# A nanobody against Paenibacillus NusG

The target was the transcription termination/antitermination protein NusG from Paenibacillus.

Target sequence: MSWYALFVKTGYESSIKRWLDTRFDNNLLHSVIPKRKVPEKKDRTVQHVIKTLFPGYVFIETKMSFSIYYTLKENPFIYNTLNYLNNKDKTSTLPDVQMASVASERPAAESHFFKEIPSEEMLVVLQLINENEVIEYSQVYFQDSKVIVQSGPLKGLESHIKKVDKHKKRAKVLMNIMGKEQLVDVGIEIIE

Starting nanobody, numbered sequentially along the chain: EVQLVESGGGLVQPGGSLRLSCAASGFTFSKYPMSWVRQAPGKGLEWVADIFEDGDTTYYVDSVKGRFTISRDNAKKSLYLQMNSLRAEDTAVYYCARAGEDSSSGDLGAHRGQGTLVTVSS

The predicted pose of the binder on its target:
């Protein structure tokens, strides 16, 4: 079982996840849409909103095969199984039809046609999200100009915190995933 | 402003049929996946069916598969749910929903209608 990224039409992530759940038993394919909770000011009030962490992506855990791949392609709103937005390298492209024919005679070779998410990268995402696939607020305070995480999903990941906006109550967290370094805003509560 | 108005609910006997309709306004209907979501008495929300903008790519929850058919008319900005072979456990308030937006209420999206009641009883 390995993790893969599906590139999908933005805004369709949840509907695609439900579609996947109909096509595959959870034992065969498990899907995750990481989300983050953030405070936003709307109409002079603070709203606590949930946003997709990586818009246009659905993450799947499966034993990837051409059979699974072609089932995924039945959904025209799944654009690619391993497309990194700005990455066209050979490790993310599928071979043509003749390679698919050869790969069917070598069971382990099918998984080599698909770009896996390294498990250590996916583990960071999985540690941050809760059972509802959401990164909840972390409770933080400042000591000697350093951010200290008292509790919450950022506990133990303090080195990934690159900037804190005290006014917006958000932290920028560095993530390496899908072959890129990304800074992602997550919500915080500042205690004292 | 986004508006979704459901209709077509009512009282029906087991084995009967109903057709629900949803009129949409205030957004580009043809660019969004649309859903029927139901809430049985004392239960949480359940996604019943989705239909994608192409009108052909669909999802159904297992309990309604083969009995319910979701459809859409993008020109009329309308969503439909044909419900056949109705059972007592299909009794619920049915909501038309626009999926795919961030929301504080999870995956329901920002927008649903007020709902239409379907009661399946002898």
């Amino acid at each position: 079982m390995s993790w893969y990224a599906l590139f999908v039409k933005t805004g369709y992530e949840s509907s695609i996840k439900r579609w996947l759940d109909t096509r595959f038993d959870n034992n065969l394919l498990h899907s995750v849409i990481p989300k983050r909770k953030v405070p936003e000011k709307k109409d002079r009030t603070v709203q606590h909103v949930i946003k997709t962490l990586f818009p246009g992506y659905v993450f799947i855990e499966t034993k990837m095969s051409f059979s699974i791949y072609y089932t995924l392609k039945e959904n025209p709103f799944i654009y690619n199984t391993l497309n990194y937005l700005n990455n066209k390298d050979k490790t993310s492209t599928l071979p043509d039809v003749q390679m698919a024919s050869v790969a069917s005679e070598r069971p382990a070779a099918e998984s080599h046609f698909f770009k896996e998410i390294p498990s250590e990268e996916m583990l960071v995402v999985l540690q941050l999200i809760n059972e509802n696939e959401v990164i909840e607020y972390s409770q933080v305070y400042f000591q000697d100009s350093k951010v200290i995480v008292q509790s919450g999903p950022l506990k133990g990941l303090e080195s990934h915190i690159k900037k804190v906006d005290k006014h917006k109550k958000r932290a920028k967290v560095l993530m390496n995933i899908m072959g890129k370094e990304q800074l992602v805003d997550v919500g915080i509560e500042i205690i004292e | 402003e986004v508006q979704l108005v459901e209709s077509g609910g009512g009282l029906v006997q087991p084995g009967g049929s109903l057709r629900l309709s949803c009129a949409a306004s205030g957004f580009t209907f043809s660019k969004y996946p649309m859903s029927w979501v139901r809430q049985a008495p004392g239960k949480g929300l359940e996604w019943v069916a989705d239909i994608f903008e192409d009108g052909d790519t669909t999802y159904y929850v297992d309990s309604v598969k083969g009995r319910f058919t979701i459809s859409r008319d993008n020109a009329k900005k309308s969503l439909y749910l044909q419900m056949n072979s109705l059972r007592a456990e299909d009794t619920a308030v049915y909501y038309c929903a626009r999926a795919g937006e961030d929301s504080s209420s999870g995956d329901l999206g920002a927008h649903r209608g007020q709902g239409t009641l379907v009661t399946v009883s002898s």

All structures and binding outcomes here were computed predictions, and none was measured in an experiment.

## CDR1 and CDR2 around target Y12 and F77

The first design changed E to G at position 53 and D to E at position 56, both in the binder's CDR2. The predicted call was enhanced binding relative to the starting nanobody. Binder E53 had formed a salt bridge with target K9, hydrogen bonded to target Y12 and rested against target F77. Glycine gave up that side chain and bonded to target Y12 through its backbone, while binder Y59 gained a hydrogen bond to the backbone of target S15. Position 56 had no lasting contact before or after. The flexibility of glycine may have let the loop settle better, but neither substitution was tested alone. Both were carried forward in the incumbent, the best design so far.

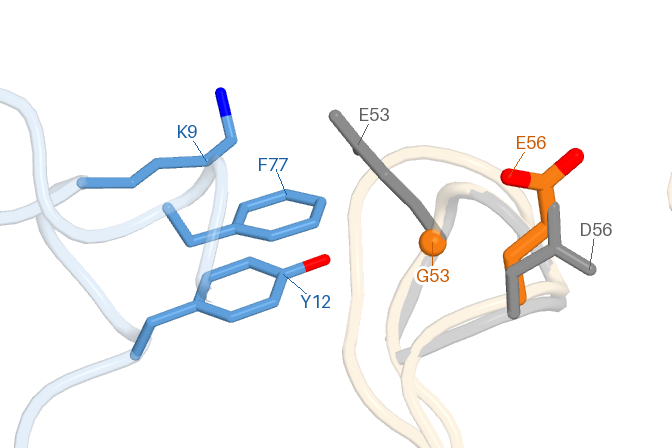
E to G at position 53 and D to E at position 56, with old side chains in gray, new ones in orange, and target K9, Y12 and F77 in blue. The close-ups each come from a single predicted structure, whose polar contacts are dashed; the description keeps to bonds found in a majority of the models.

With P to V at position 33 in CDR1 and G to E at position 53, the predicted interaction lost a great deal of strength against the incumbent. Binder P33 had lain against target Y12 and S15, and binder G53 had supplied the backbone bond to Y12. The variant could not be placed reliably on the target, so its contacts were unknown and the loss could not be assigned to either substitution.

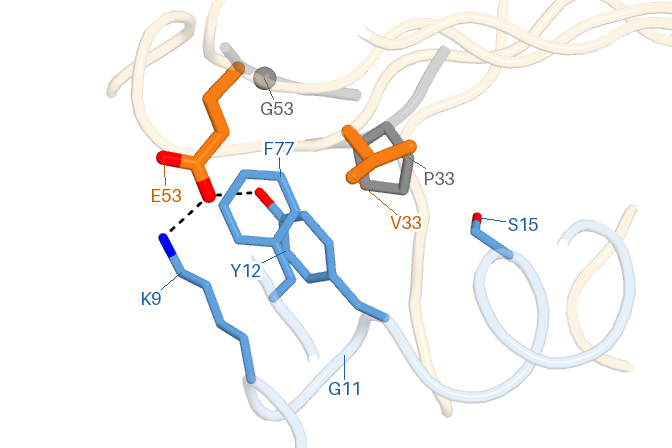
P to V at position 33 and G to E at position 53, with target K9, G11, Y12, S15 and F77.

The design with only P to I at position 33 was predicted to be a far weaker binder than the incumbent. No dependable binding geometry emerged once the proline beside target Y12 and S15 was replaced. Isoleucine is also nonpolar but is bulkier, and it may have been too large for the space against the target helix.

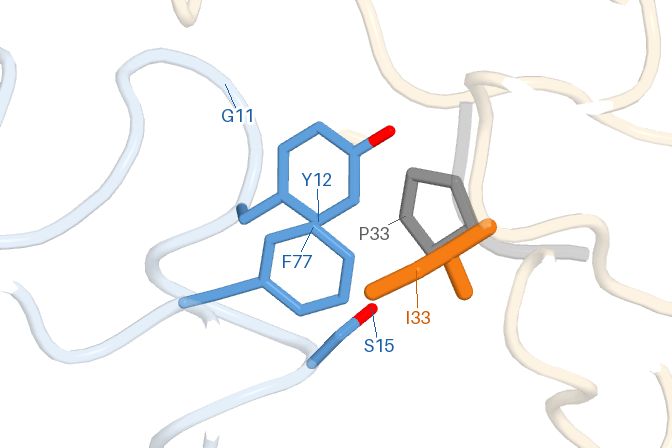
P to I at position 33, with target G11, Y12, S15 and F77.

The next design combined G to R at position 53 with D to N at position 54. The prediction was sharply reduced binding. In the incumbent, G53 bonded to target Y12 and D54 leaned on target F77, whereas the variant had no trustworthy placement. A long arginine might have crowded the loop, or the shift toward positive charge might have been unwelcome near target K9.

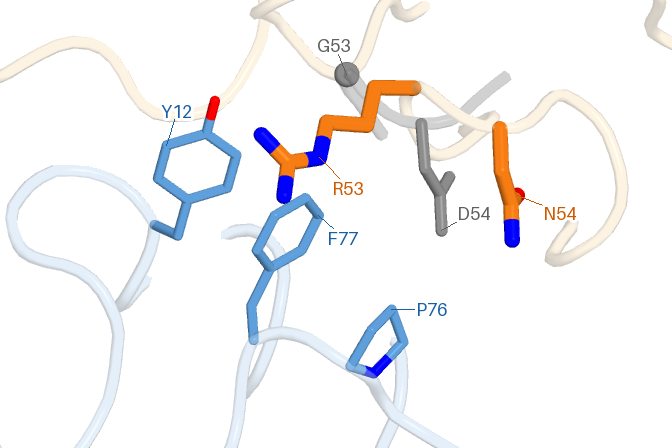
G to R at position 53 and D to N at position 54, with target Y12, P76 and F77.

After D to H at position 54 and Y to R at position 59, the modelled interaction was much weaker than the incumbent's. Binder D54 had touched target F77, and binder Y59 had lain along target R18 and W19 while bonding to the backbone of S15. The new complex was too uncertain to interpret. Replacing an aromatic ring with a positive charge beside target R18 was plausibly unfavorable, although the histidine could also have contributed.

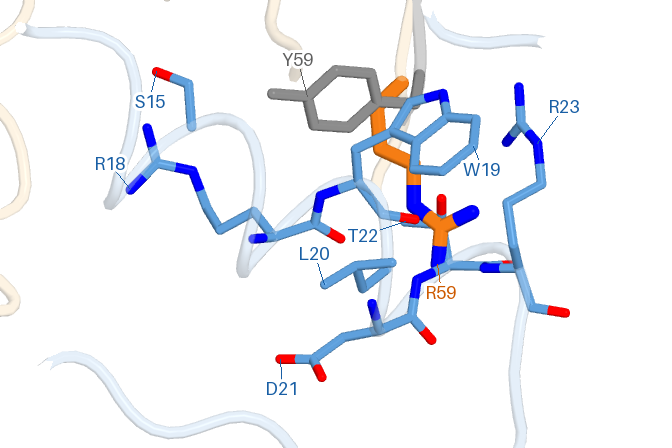
Y to R at position 59, with the variant laid onto the earlier design's pose and target residues including S15, R18, W19 and T22.

## The CDR3 loop

The design with S to D at position 105 was a weaker predicted binder than the incumbent. Neither the serine nor the aspartate held a steady contact with the target in these models, so the contacts did not explain the loss. The serine stayed.

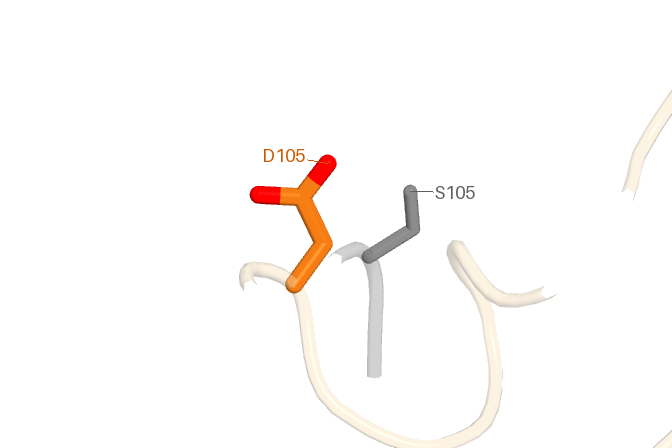
S to D at position 105, with no target residue near enough to be drawn.

For D to S at position 107, the computed call was essentially no change in binding. Binder D107 had touched target S14 and hydrogen bonded to it, while the serine made no persistent contact. That bond apparently added little, perhaps because water could satisfy the same polar groups about as well. The incumbent kept its aspartate.

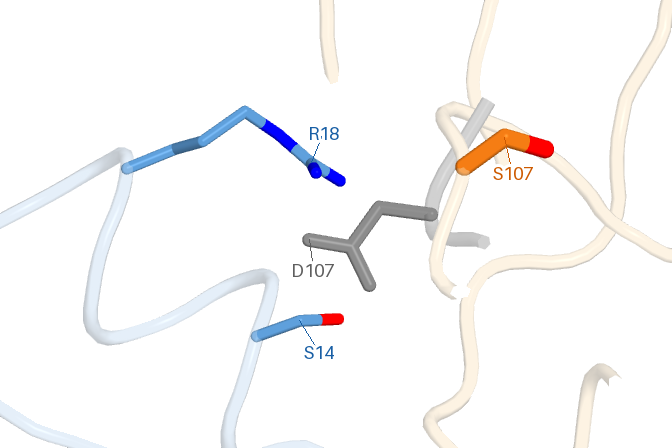
D to S at position 107, with target S14 and R18.

## The loops facing the target helix from Y12 to T22

With F to Y at position 52 and Y to W at position 59, both in CDR2, the predicted interaction gained strength over the incumbent. Binder F52 had nestled among target Y12, S15, I16 and F77. Tyrosine kept these neighbors except I16 and also reached target N75, forming a hydrogen bond that a phenylalanine side chain cannot offer.

At position 59, tryptophan stayed against target R18 and W19, and it exchanged the bond to the S15 backbone for hydrogen bonds to the target's R18 backbone and T22. Both positions thus paired an aromatic surface with new polar contacts, a likely reason for the gain, though their shares could not be separated. Both substitutions entered the incumbent.

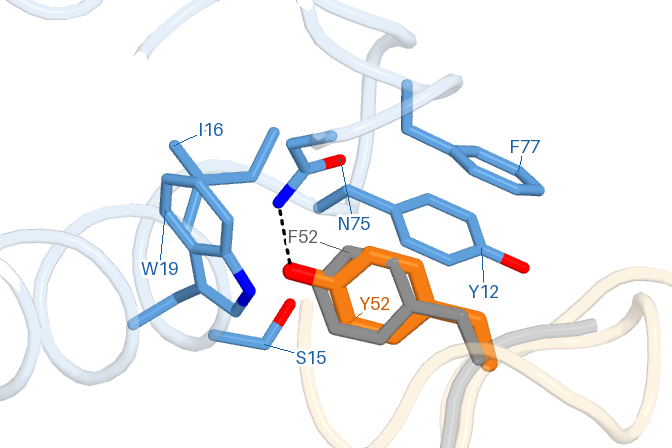
F to Y at position 52, with target Y12, S15, I16, W19, N75 and F77.

The design carrying Y to F at position 52 and T to S at position 57 was expected to be a much weaker binder than the incumbent. The restored phenylalanine touched only target S15, having lost Y12, F77 and the hydrogen bond to N75. Binder T57 had just grazed target P76, and serine held no stable contact. This suggested that the tyrosine hydroxyl helped seat the ring, but phenylalanine had fitted well in earlier designs, so the change at position 57 or the presence of binder W59 may also have mattered.

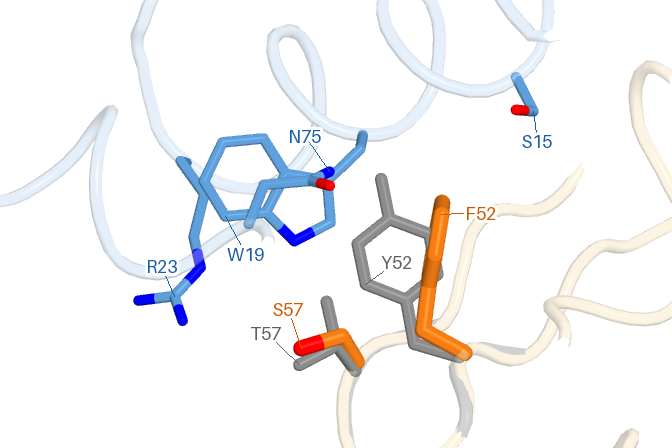
Y to F at position 52 and T to S at position 57, with the old binder laid onto the new pose beside target S15, W19, R23 and N75.

Another design paired P to E at position 33 with S to E at position 104 in CDR3. The predicted call was greatly reduced binding. Binder P33 had rested on target Y12, and binder S104 had only brushed target Q47 and H48. The variant found no convincing position on the target. Burying a carboxylate beside the ring of target Y12 could have been costly, but that substitution was not isolated.

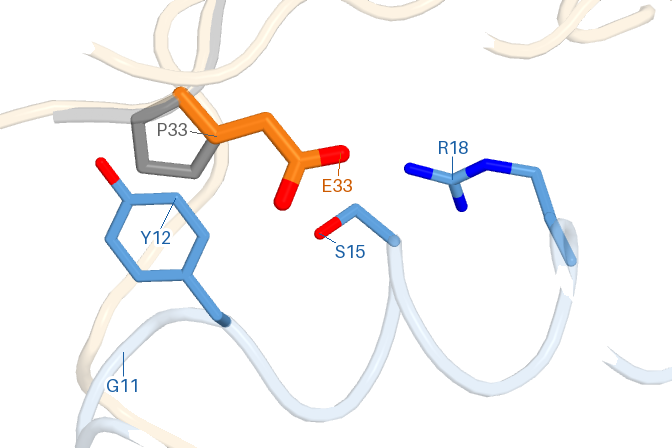
P to E at position 33, with the variant laid onto the earlier design's pose beside target G11, Y12, S15 and R18.

With P to V at position 33 alone, the modelled interaction grew stronger than the incumbent's. Proline had by now been touching only target Y12, whereas valine reached both Y12 and S15. Binder D50 and Y52 each gained a hydrogen bond to target S15, and Y52 also came against target I16. Valine seemed to fill the space without the extra bulk of isoleucine, although isoleucine had been tried with a different CDR2.

The same valine had been part of a large predicted loss when accompanied by binder E53, F52 and Y59. Either the glutamate caused that loss or the value of valine depended on its neighbors. This time V33 was carried forward.

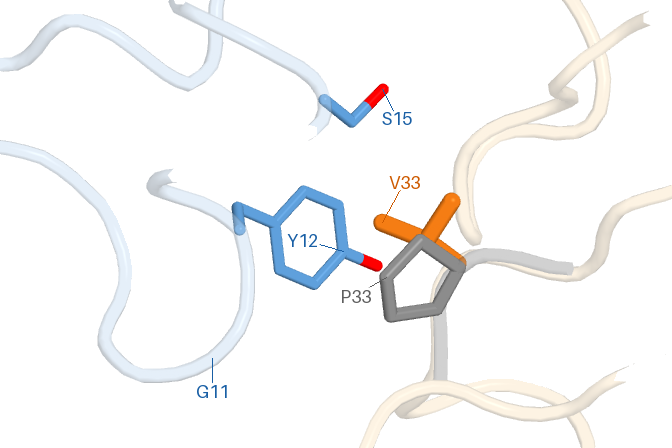
P to V at position 33, with target G11, Y12 and S15.

The design with Y to S at position 52 and S to D at position 105 was a far weaker predicted binder than the incumbent. Binder Y52 had fitted among target Y12, S15, I16 and F77, with hydrogen bonds to S15 and N75. In this incumbent, binder S105 also touched target K35 and bonded through its backbone to target T52. No reliable complex was obtained for the variant. Serine probably left a gap where the ring had been, and the aspartate, already unfavorable alone, may have added to the loss.

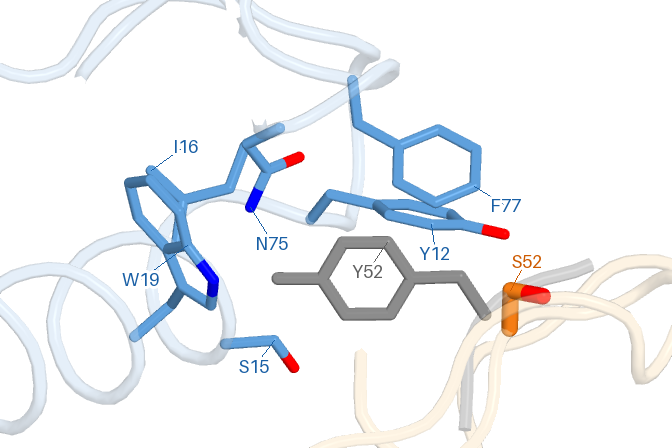
Y to S at position 52, with target Y12, S15, I16, W19, N75 and F77.

## Position 108 in CDR3 and position 50 in CDR2

For L to F at position 108, the prediction was a large drop in binding. Binder L108 had made a nonpolar contact with I50 on a target strand, while phenylalanine lay against target R18 instead. Binder Y52 also lost touch with target I16, and binder W59 lost its bond to the backbone of target R18. The larger, stiffer side chain appeared to unsettle the way CDR2 met the helix.

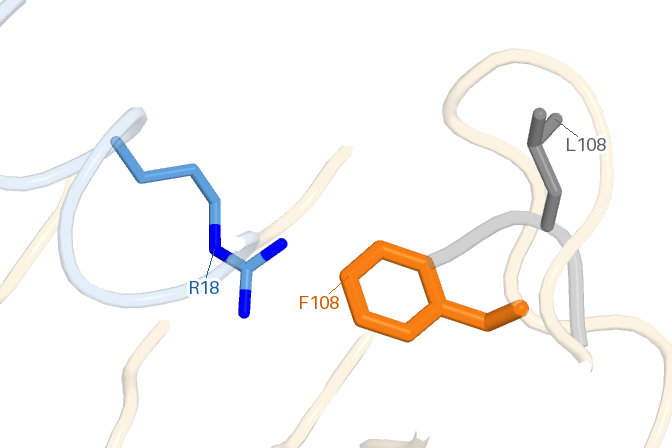
L to F at position 108, with the old binder laid onto the new pose beside target R18.

With D to E at position 50, the computed interaction lost strength against the incumbent. Glutamate preserved both the hydrogen bond to target S15 and the salt bridge with target R18, and it added close contact with S15. The contacts therefore gave no clear explanation, though the longer side chain may have been strained in reaching the same partners.

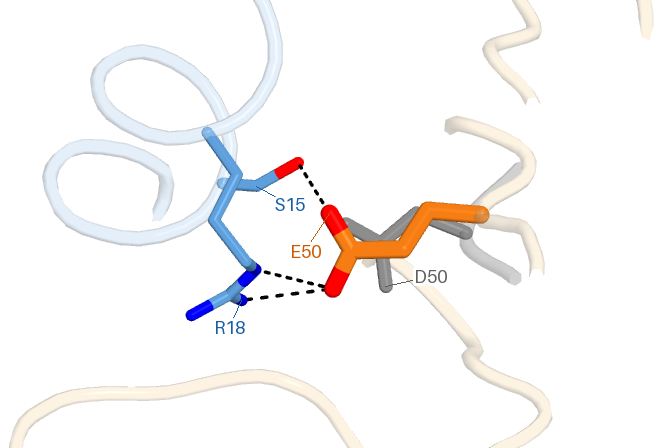
D to E at position 50, with target S15 and R18.

The design with D to T at position 50 was predicted to bind more weakly than the incumbent. The bond to target S15 and the salt bridge with target R18 disappeared, and the nanobody adopted a different pose with the threonine against target F66. A neutral side chain cannot form that salt bridge, which suggested that aspartate had helped set the binder's orientation. The aspartate was retained.

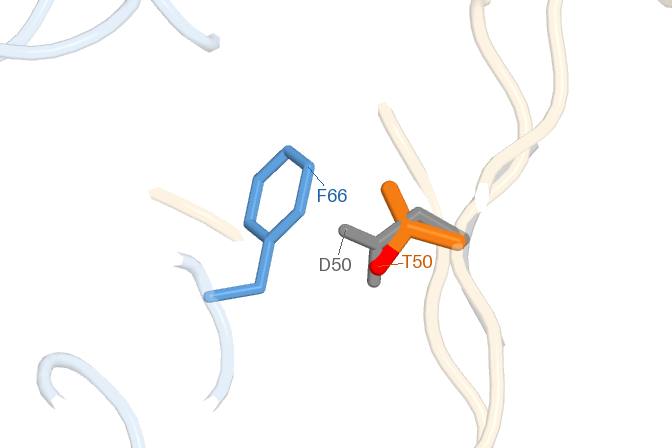
D to T at position 50, with the old binder laid onto the new pose beside target F66.

## The interface as a whole

The best design overall carried P to V at position 33, F to Y at position 52, E to G at position 53, D to E at position 56 and Y to W at position 59. It was predicted to bind far better than the starting nanobody, and its interface was modelled with confidence.

Final sequence: EVQLVESGGGLVQPGGSLRLSCAASGFTFSKYVMSWVRQAPGKGLEWVADIYGDGETTWYVDSVKGRFTISRDNAKKSLYLQMNSLRAEDTAVYYCARAGEDSSSGDLGAHRGQGTLVTVSS

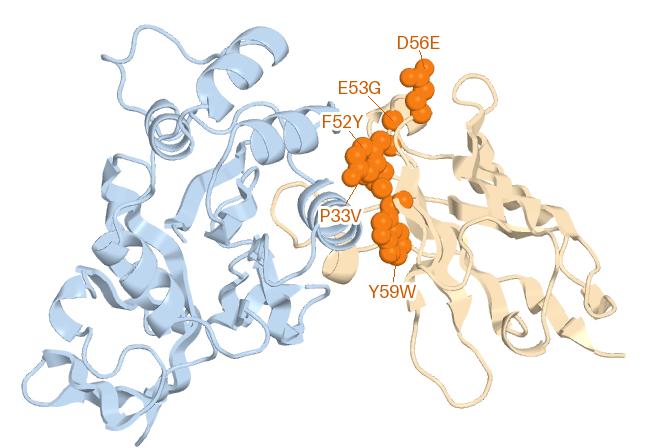
The whole final complex, with the target in pale blue, the binder in pale orange and the side chains that differ from the start as orange spheres.

The predictions favored a binder that covered the target helix from Y12 to T22 along with the nearby N75 and F77. They preferred aromatic side chains able to hydrogen bond, with tyrosine at binder position 52 and tryptophan at 59, introduced together. Alongside these they favored a compact nonpolar valine at 33, a short acidic aspartate at 50 facing target S15 and R18, and glycine at 53, whose gain came jointly with the change at 56.

Binder S105 and L108 extended the interface onto the target's strands and were best left unchanged. Binder K31 met target Y12 through its backbone, W47 lay against target R18 and D54 touched target F77, but none was varied on its own. Binder D107 ended in a salt bridge with target R18, although it had been dispensable earlier.

The predictions disfavored isoleucine at 33, glutamate or threonine at 50, aspartate at 105 and phenylalanine at 108. Less certainly, since the evidence came from paired substitutions, they also argued against glutamate at 33, arginine at 53 or 59, replacing the aspartate at 54, and removing the hydroxyl or the ring at 52.